Nanobody substitutions at an interface with MoaD

The target is the molybdopterin synthase subunit MoaD from Alphaproteobacteria.

Target sequence: MKVKFHTWLKTKTGCAEEDIDRPADVRTIADLTGFLAERHAEAAPLFAMPQALRYVIDRRYVDADHELSPSDVVEIYPPVTGG

Starting nanobody, numbered sequentially along the chain: EVQLVESGGGLVQPGGSLRLSCAASGFTDFEYGFIHWVRRAPGKGEELVARIFPYDGRTYYADSVKGRFTISADISKNTAYLQMNSLRVEDTAVYYCARLKRGSRSYYYSSSNFHWGQGTLVTVSS

The predicted pose of the binder on its target:
Amino acid sequence: MKVKFHTWLKTKTGCAEEDIDRPADVRTIADLTGFLAERHAEAAPLFAMPQALRYVIDRRYVDADHELSPSDVVEIYPPVTGG
Amino acid sequence: EVQLVESGGGLVQPGGSLRLSCAASGFTDFEYGFIHWVRRAPGKGEELVARIFPYDGRTYYADSVKGRFTISADISKNTAYLQMNSLRVEDTAVYYCARLKRGSRSYYYSSSNFHWGQGTLVTVSS
């Protein structure tokens, strides 16, 4: 599967995208963000609050409970803020 | 240096209970990564039992242990726990705690991707 980091989130991760070879027990977006927190130390506080992020698969917004498919491309946006 | 130390294994009869502990040391960010309980039965590969993300308490349980096992974490002690109730003979295994290494590109269980403890033996037998 592939993950894309948008706007200022990619500054925190140090990359705009990455390919991930995920095991079958990474079933939801919330599962994935737990692993991304371990992988990306500067972004870890953001991934620790998966409800604060926005997720897009196939051009549609999905929530953190969304079940992943092996070929998914997950686009992740930081929180919508006025700051 | 990071270290994981399991304890609490032993011999118990079917229907009994055990509580396993995983003491973590050397982590600066204990709460921002899953702690996994993984077991190996004789002649079998690794099986994920449960995992917890200590910061917010989100969990995952294998179907084989749901309703019987409870994982928890105490951030102040850098420790995760596995409460195992209603134990069955099929639960007999060496139980390991594990944590993904920073920068791993794969989430598959292996010594190259995960820090592992030494394991603790759980034997369920009458």
């Amino acid at each position: 599967m592939k993950v894309k980091f948008h706007t200022w989130l990619k500054t925190k991760t140090g990359c705009a995208e990455e390919d991930i070879d995920r095991p079958a027990d990474v079933r939801t977006i919330a599962d994935l963000t737990g692993f991304l927190a371990e992988r990306h130390a500067e972004a870890a506080p953001l991934f620790a609050m998966p409800q604060a992020l926005r997720y897009v698969i196939d051009r549609r917004y999905v929530d953190a409970d969304h079940e992943l498919s092996p070929s998914d491309v997950v686009e992740i946006y930081p929180p919508v803020t006025g700051g | 240096e990071v270290q994981l130390v399991e304890s609490g294994g032993g011999l118990v009869q079917p229907g009994g209970s055990l509580r396993l502990s995983c003491a973590a040391s050397g982590f600066t960010d204990f709460e921002y990564g899953f702690i996994h309980w993984v077991r190996r039965a004789p002649g079998k590969g690794e099986e994920l039992v449960a995992r917890i993300f200590p910061y917010d308490g989100r969990t995952y349980y294998a179907d084989s242990v749901k309703g019987r096992f409870t994982i928890s974490a105490d951030i102040s002690k850098n420790t995760a726990y596995l409460q195992m109730n209603s134990l069955r003979v099929e639960d007999t295994a060496v139980y390991y705690c594990a944590r993904l290494k920073r920068g791993s590109r794969s989430y598959y269980y292996s010594s190259s991707n995960f820090h592992w403890g030494q394991g603790t033996l759980v034997t369920v037998s009458s």

All structures and binding effects here are model predictions, and experiments might show otherwise.

The first mutant carries Y107S in the binder's CDR3 loop, where Tyr107 rests against target Ile20, Pro23 and Phe35. Once serine is introduced, predicted binding weakens, so tyrosine stays. The mutant cannot be placed reliably, but serine is probably too small and polar to cover this hydrophobic patch.

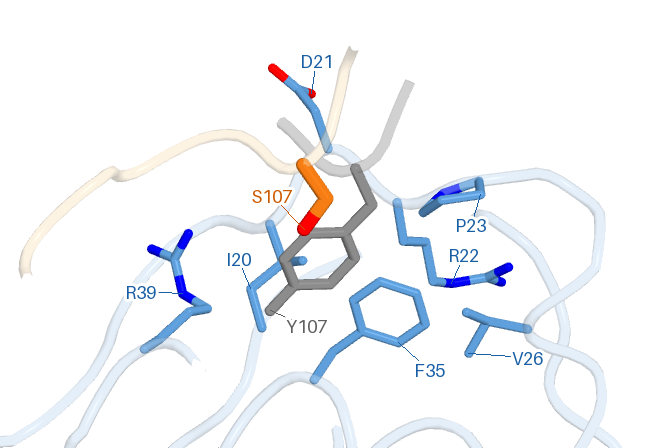
Y107S near target Ile20, Pro23 and Phe35, with the old side chain gray, the new one orange and target residues blue. Throughout, dashed lines are the polar contacts of just the one model drawn; the discussion ignores those that don't recur across predictions.

Y107F removes only the hydroxyl from the same tyrosine. This mutant's affinity is estimated to exceed that of the starting design, making it the best design so far. Phe107 keeps the patch, reaches target Arg22 and Arg39, and forms a backbone hydrogen bond with target Asp21. The site seems to prefer nonpolar bulk.

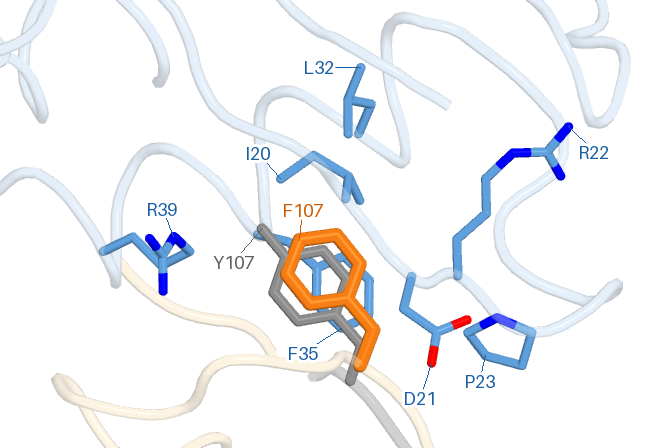
Y107F among target Ile20, Asp21, Pro23 and Phe35.

R51N and Y108N come together. In CDR2, Arg51 forms salt bridges with target Asp25 and Asp31, while CDR3's Tyr108 lies along target Asp21, Arg22 and Pro23. With both asparagines in place, predicted binding falls sharply, and they are dropped. No dependable complex emerges. Losing the charge opposite two aspartates is a plausible cause, though losing the ring may also matter.

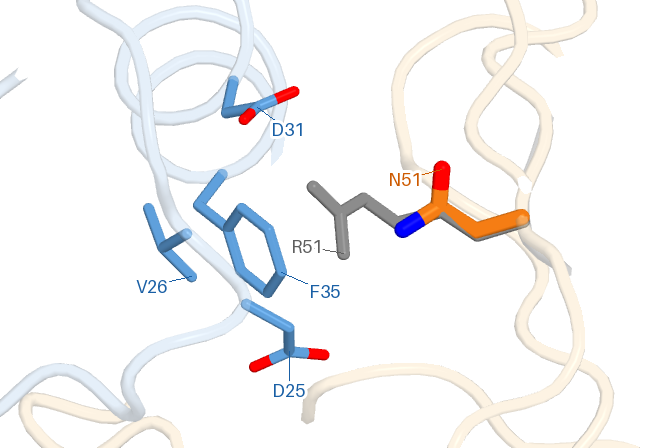
R51N, overlaid on the earlier design's pose, near target Asp25, Asp31 and Phe35.

G33H adds a side chain in CDR1, where Gly33 only grazes target Gly34 and Glu38. After this substitution, the nanobody is predicted to bind far more loosely, and glycine is retained. The mutant's placement is uncertain, but there may be little room for a ring beside the target helix.

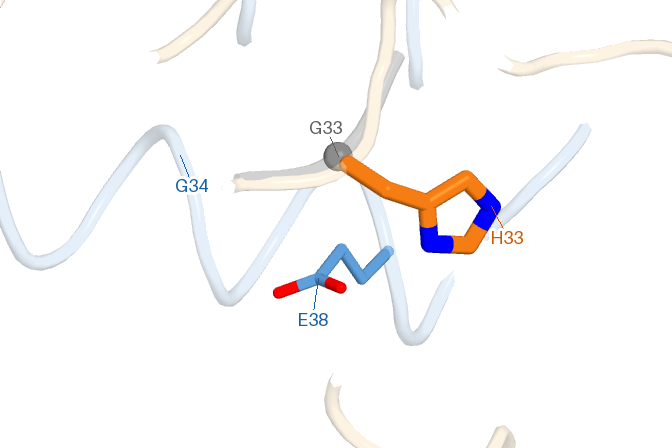
G33H beside target Gly34 and Glu38.

D56N alters a CDR2 aspartate that brushes target Ala48 and Pro50, and L100R a CDR3 leucine lying against target Glu38. The pair is predicted to benefit binding and is carried forward. Asn56 hydrogen-bonds to the backbone of target Ala48, while Arg100 meets target Phe35 and forms a salt bridge with Glu38. Either new polar interaction could explain the gain.

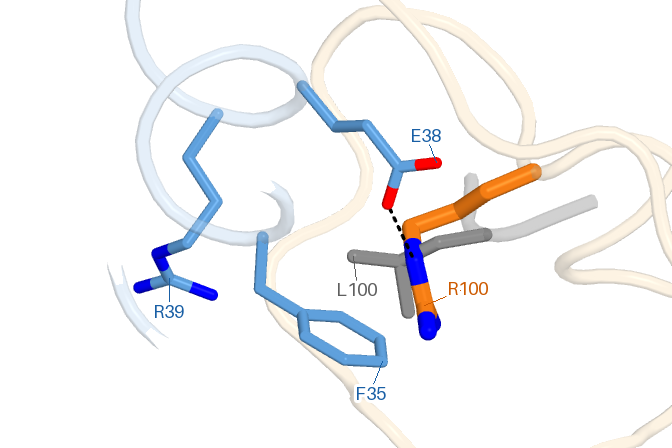
L100R with target Phe35, Glu38 and Arg39.

F34N replaces a CDR1 ring touching target Gly34, Phe35 and Glu38, while F107Y restores the hydroxyl at the hydrophobic patch. Once both are introduced, modelled binding is neither tighter nor weaker, and neither is kept. Asn34 hydrogen-bonds to target Glu38, whereas Tyr107 loses target Ile20, Phe35 and Arg39. A gain may be offsetting a loss.

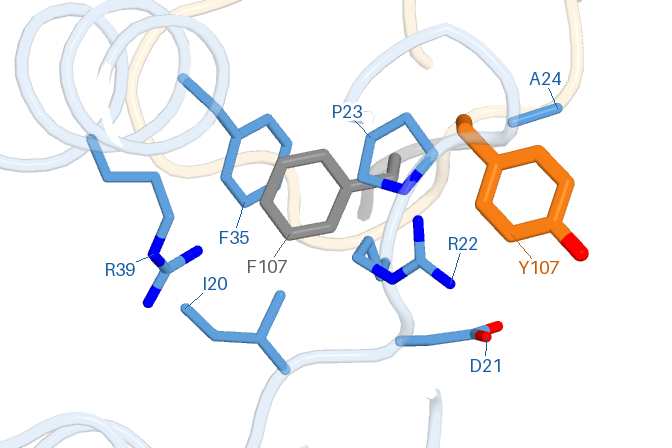
F107Y near target Ile20, Asp21, Pro23 and Phe35.

R100P removes the binder arginine that touches target Phe35 and pairs with Glu38. The mutant's estimated affinity is lower than that of the best design so far, so arginine stays. Pro100 retains only the Phe35 contact. Binder Arg99 now pairs with target Glu38, but apparently cannot compensate, perhaps because proline also constrains the loop.

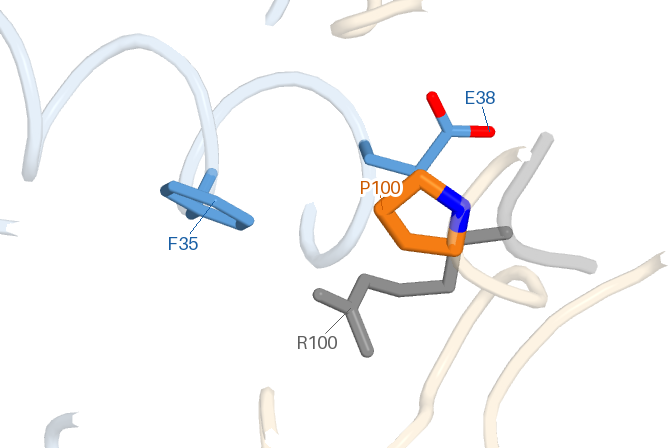
R100P opposite target Phe35 and Glu38.

G33L enlarges the binder glycine skimming target Glu38, and F107Y again alters the ring on target Ile20, Pro23, Phe35 and Arg39. With these in place, computed binding falls, and both are discarded. Leu33 presses against target Glu38, while Tyr107 trades target Ile20 and Arg39 for Asp21 and Arg22. Crowding, the added hydroxyl or both could be responsible.

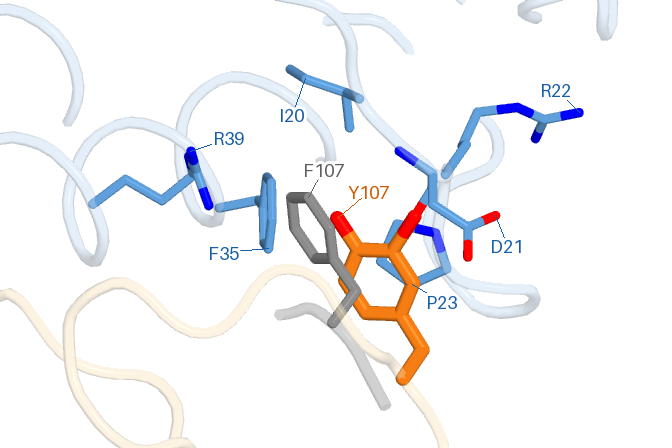
F107Y alongside target Ile20, Asp21, Arg22 and Pro23.

F53Y adds a hydroxyl to a CDR2 ring seated on target Gly34, Ala37 and Ala48, while R100I removes the charge facing target Glu38. After both, the nanobody is expected to bind much more loosely, and the pair is rejected. No trustworthy pose is found. A hydroxyl on a nonpolar surface may compound the loss of the salt bridge.

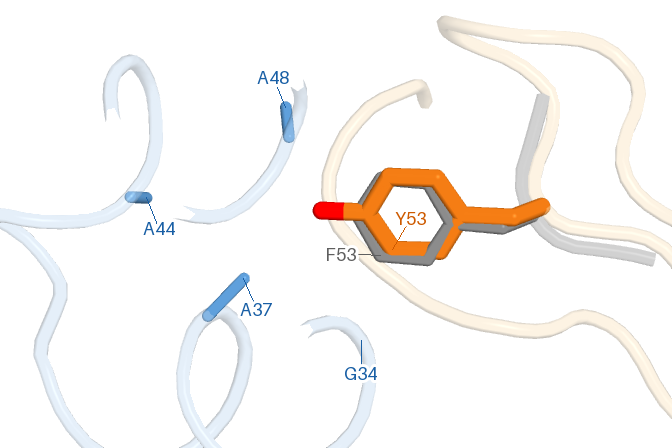
F53Y near target Gly34, Ala37 and Ala48.

N56Y and R100N replace the binder residues bonded to the target's Ala48 backbone and Glu38 side chain, respectively. Together they are predicted to be highly detrimental and are not kept. The complex cannot be modelled with confidence, but tyrosine may not reproduce the compact amide's hydrogen bond, and asparagine lacks arginine's reach and charge.

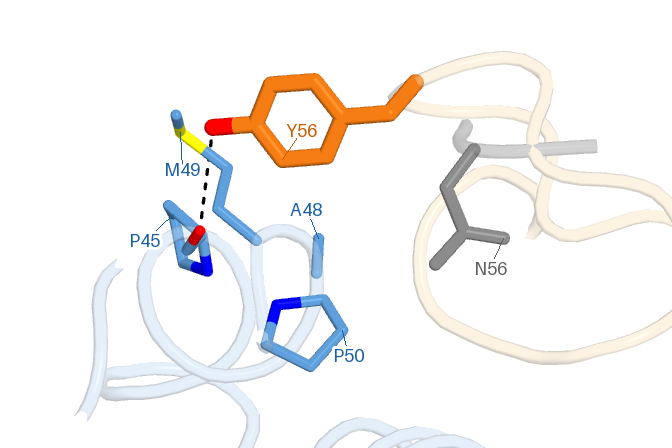
N56Y near target Ala48, Met49 and Pro50.

Y32F and F34S both lie in CDR1, where Tyr32 covers target Ala44, Pro45 and Ala48, and Phe34 covers target Gly34, Phe35 and Glu38. Once they are introduced, the nanobody is expected to be a much weaker binder, so both are dropped. Phe32 keeps the same partners, but Ser34 retains only a backbone hydrogen bond to target Glu38. Lost packing at position 34 is the likelier cause, though neither change is isolated.

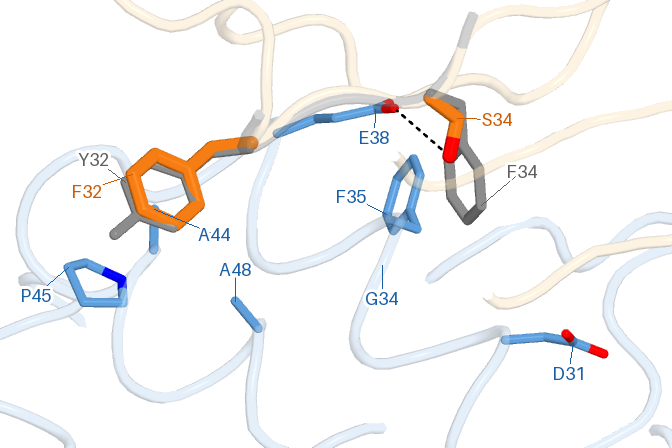
Y32F and F34S with target Gly34, Phe35, Glu38, Pro45 and Ala48.

R105K changes a CDR3 arginine that touches the like-charged target Arg39 and hydrogen-bonds to it through the backbone. The mutant's affinity is estimated to be close to that of the best design so far, which stands. Lys105 hardly meets target Arg39, so reduced repulsion may balance the lost contact.

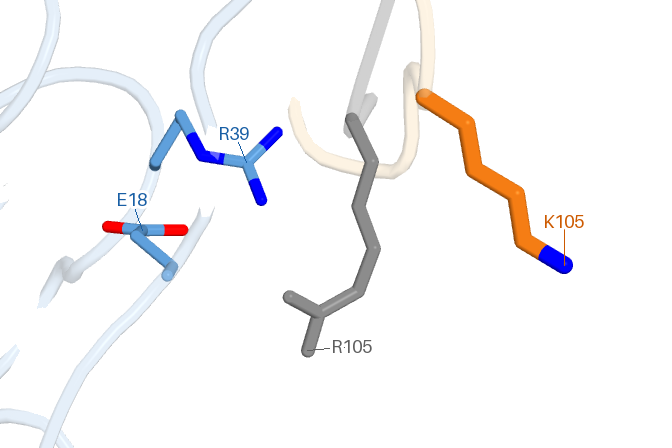
R105K near target Glu18 and Arg39.

S104T and R105Y alter neighboring CDR3 residues, the serine only skirting target Arg39 and the arginine resting on it. With both in place, predicted binding falls, and they are set aside. Thr104 has no stable partner, and Tyr105 touches target Arg39 without the backbone hydrogen bond. Losing that bond may outweigh any relief from repulsion.

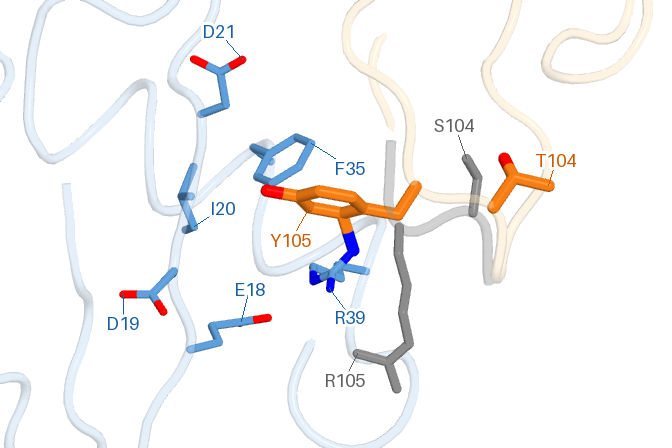
S104T and R105Y near target Ile20, Phe35 and Arg39.

F34Y adds a hydroxyl to the binder ring on target Gly34, Phe35 and Glu38, while Y55F removes one from a CDR2 ring on target Ala48 and Met49. After these changes, the nanobody is predicted to bind more tightly, and both are carried forward. Tyr34 hydrogen-bonds to the backbone of target Asp31, and Phe55 keeps only target Ala48. The new bond is a plausible source of the gain, though Y55F may contribute.

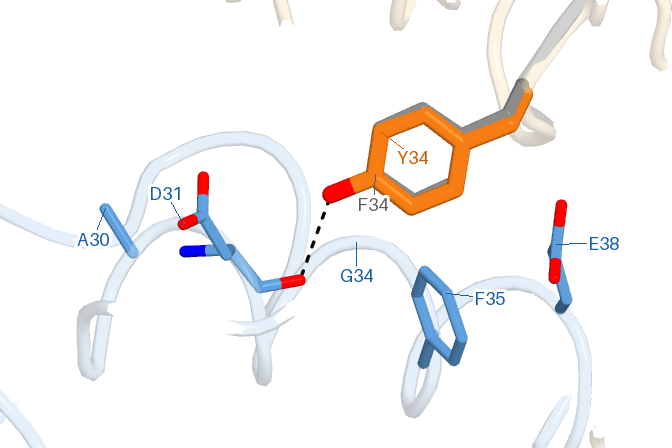
F34Y with target Asp31, Gly34 and Glu38.

S104W and Y109R change CDR3 residues in glancing contact with target Arg39 and Asp25, respectively. The pair is predicted to be neutral for binding and is not adopted. Trp104 spreads over target Phe35, Glu38 and Arg39, while Arg109 finds no lasting partner. The contacts do not explain why the extra packing brings no gain.

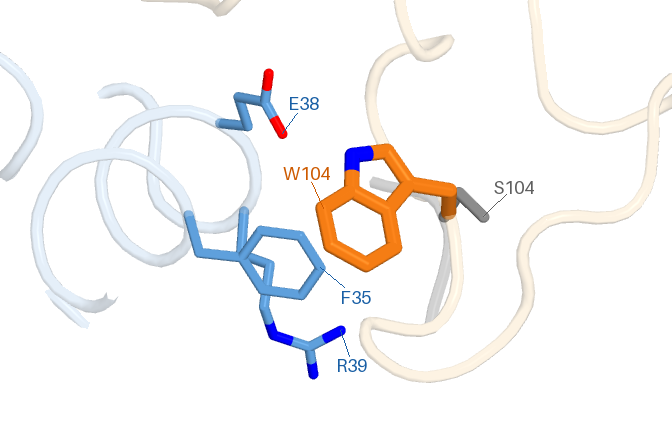
S104W beside target Phe35, Glu38 and Arg39.

F55R and N56W replace the CDR2 residues that respectively lean on target Ala48 and hydrogen-bond to its backbone. Once they are introduced, modelled binding becomes far weaker, and both are discarded. The mutant has no reliable pose, but a charge and a bulky indole may be hard to accommodate around this small alanine.

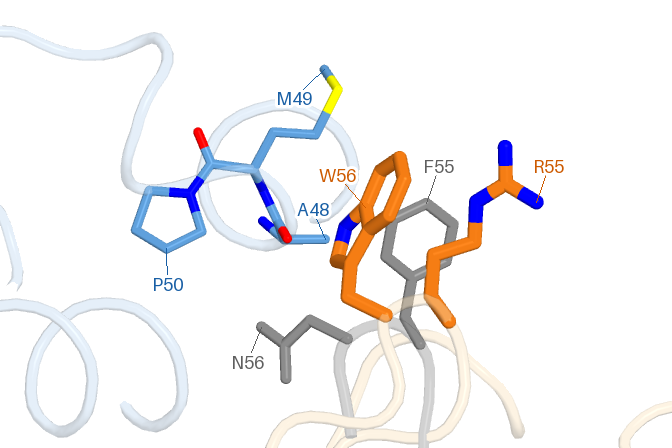
F55R and N56W near target Ala48, Met49 and Pro50.

S104A trims the binder serine at the edge of target Arg39, and F107I replaces the ring on target Ile20, Pro23 and Phe35. This mutant's estimated affinity is higher than that of the best design so far, and both are kept. The backbone of Ala104 hydrogen-bonds to target Arg39, while Ile107 sits on target Asp21 and Pro23. Smaller nonpolar side chains may let the loop settle better, though their separate effects are unknown.

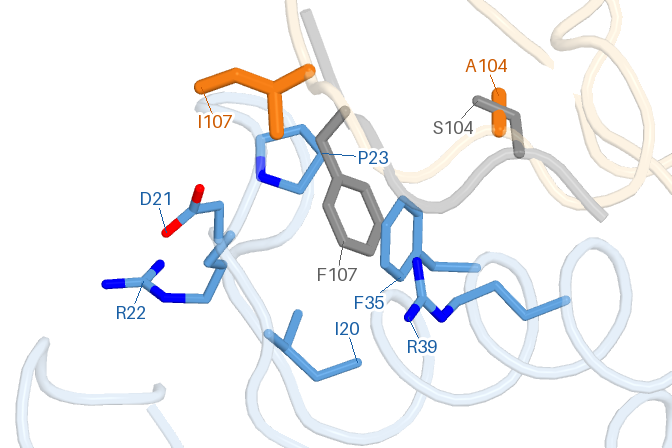
S104A and F107I with target Asp21, Pro23 and Arg39.

R102F and R105W make two CDR3 arginines aromatic. Arg102 hydrogen-bonds to the backbone of target Glu38 and touches Ala41, while Arg105 lies near target Arg39. With both rings in place, computed binding falls steeply, so the arginines stay. Phe102 contacts target Glu38, Arg39 and Ala41, and Trp105 contacts target Ile20, Phe35 and Arg39. This packing apparently cannot replace the lost hydrogen bond or charges.

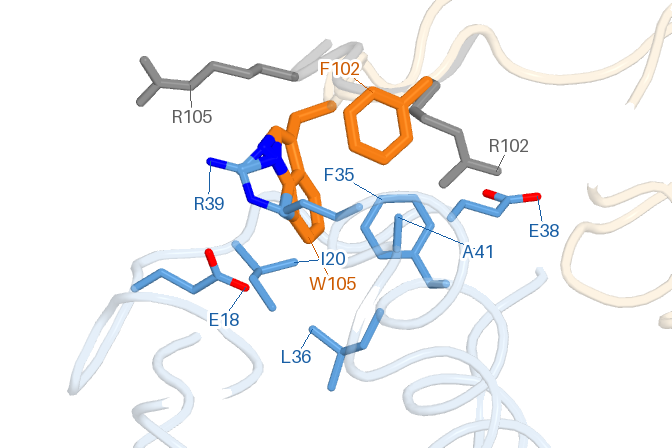
R102F and R105W among target Ile20, Phe35, Glu38, Arg39 and Ala41.

The best design overall carries F34Y, Y55F, D56N, L100R, S104A and Y107I, and is predicted to bind far better than the starting nanobody, with a confidently modelled interface.

Final sequence: EVQLVESGGGLVQPGGSLRLSCAASGFTDFEYGYIHWVRRAPGKGEELVARIFPFNGRTYYADSVKGRFTISADISKNTAYLQMNSLRVEDTAVYYCARRKRGARSIYYSSSNFHWGQGTLVTVSS

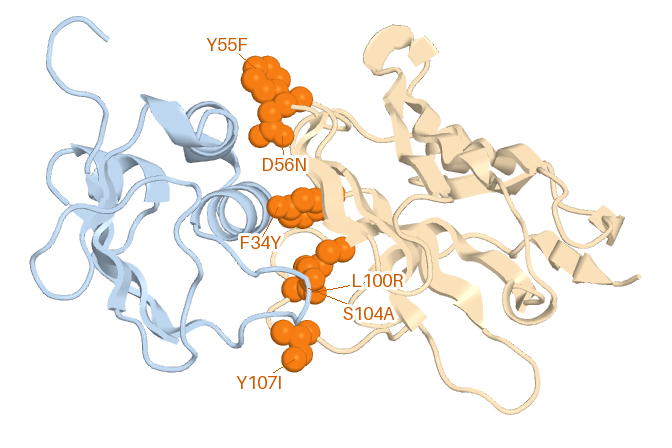
The whole final complex, with the target pale blue, the binder pale orange and side chains that differ from the start as orange spheres.

Against this target, the predictions favor arginines opposite acidic residues: binder Arg51 facing target Asp25 and Asp31, and binder Arg100 facing target Glu38. They also favor side chains that donate hydrogen bonds to the target backbone, as binder Tyr34, Asn56 and Arg102 do, although that evidence comes from paired substitutions. Binder position 107 suits a sizeable nonpolar residue, phenylalanine or isoleucine, against target Pro23, while rings at binder positions 32, 53 and 55 cover the surface around target Ala48.

The predictions disfavor serine at binder position 107, proline at 100 and bulk in place of Gly33. Less directly, they argue against serine at 34, large rings at 56 and exchanging the arginines at 102 and 105 for aromatic residues.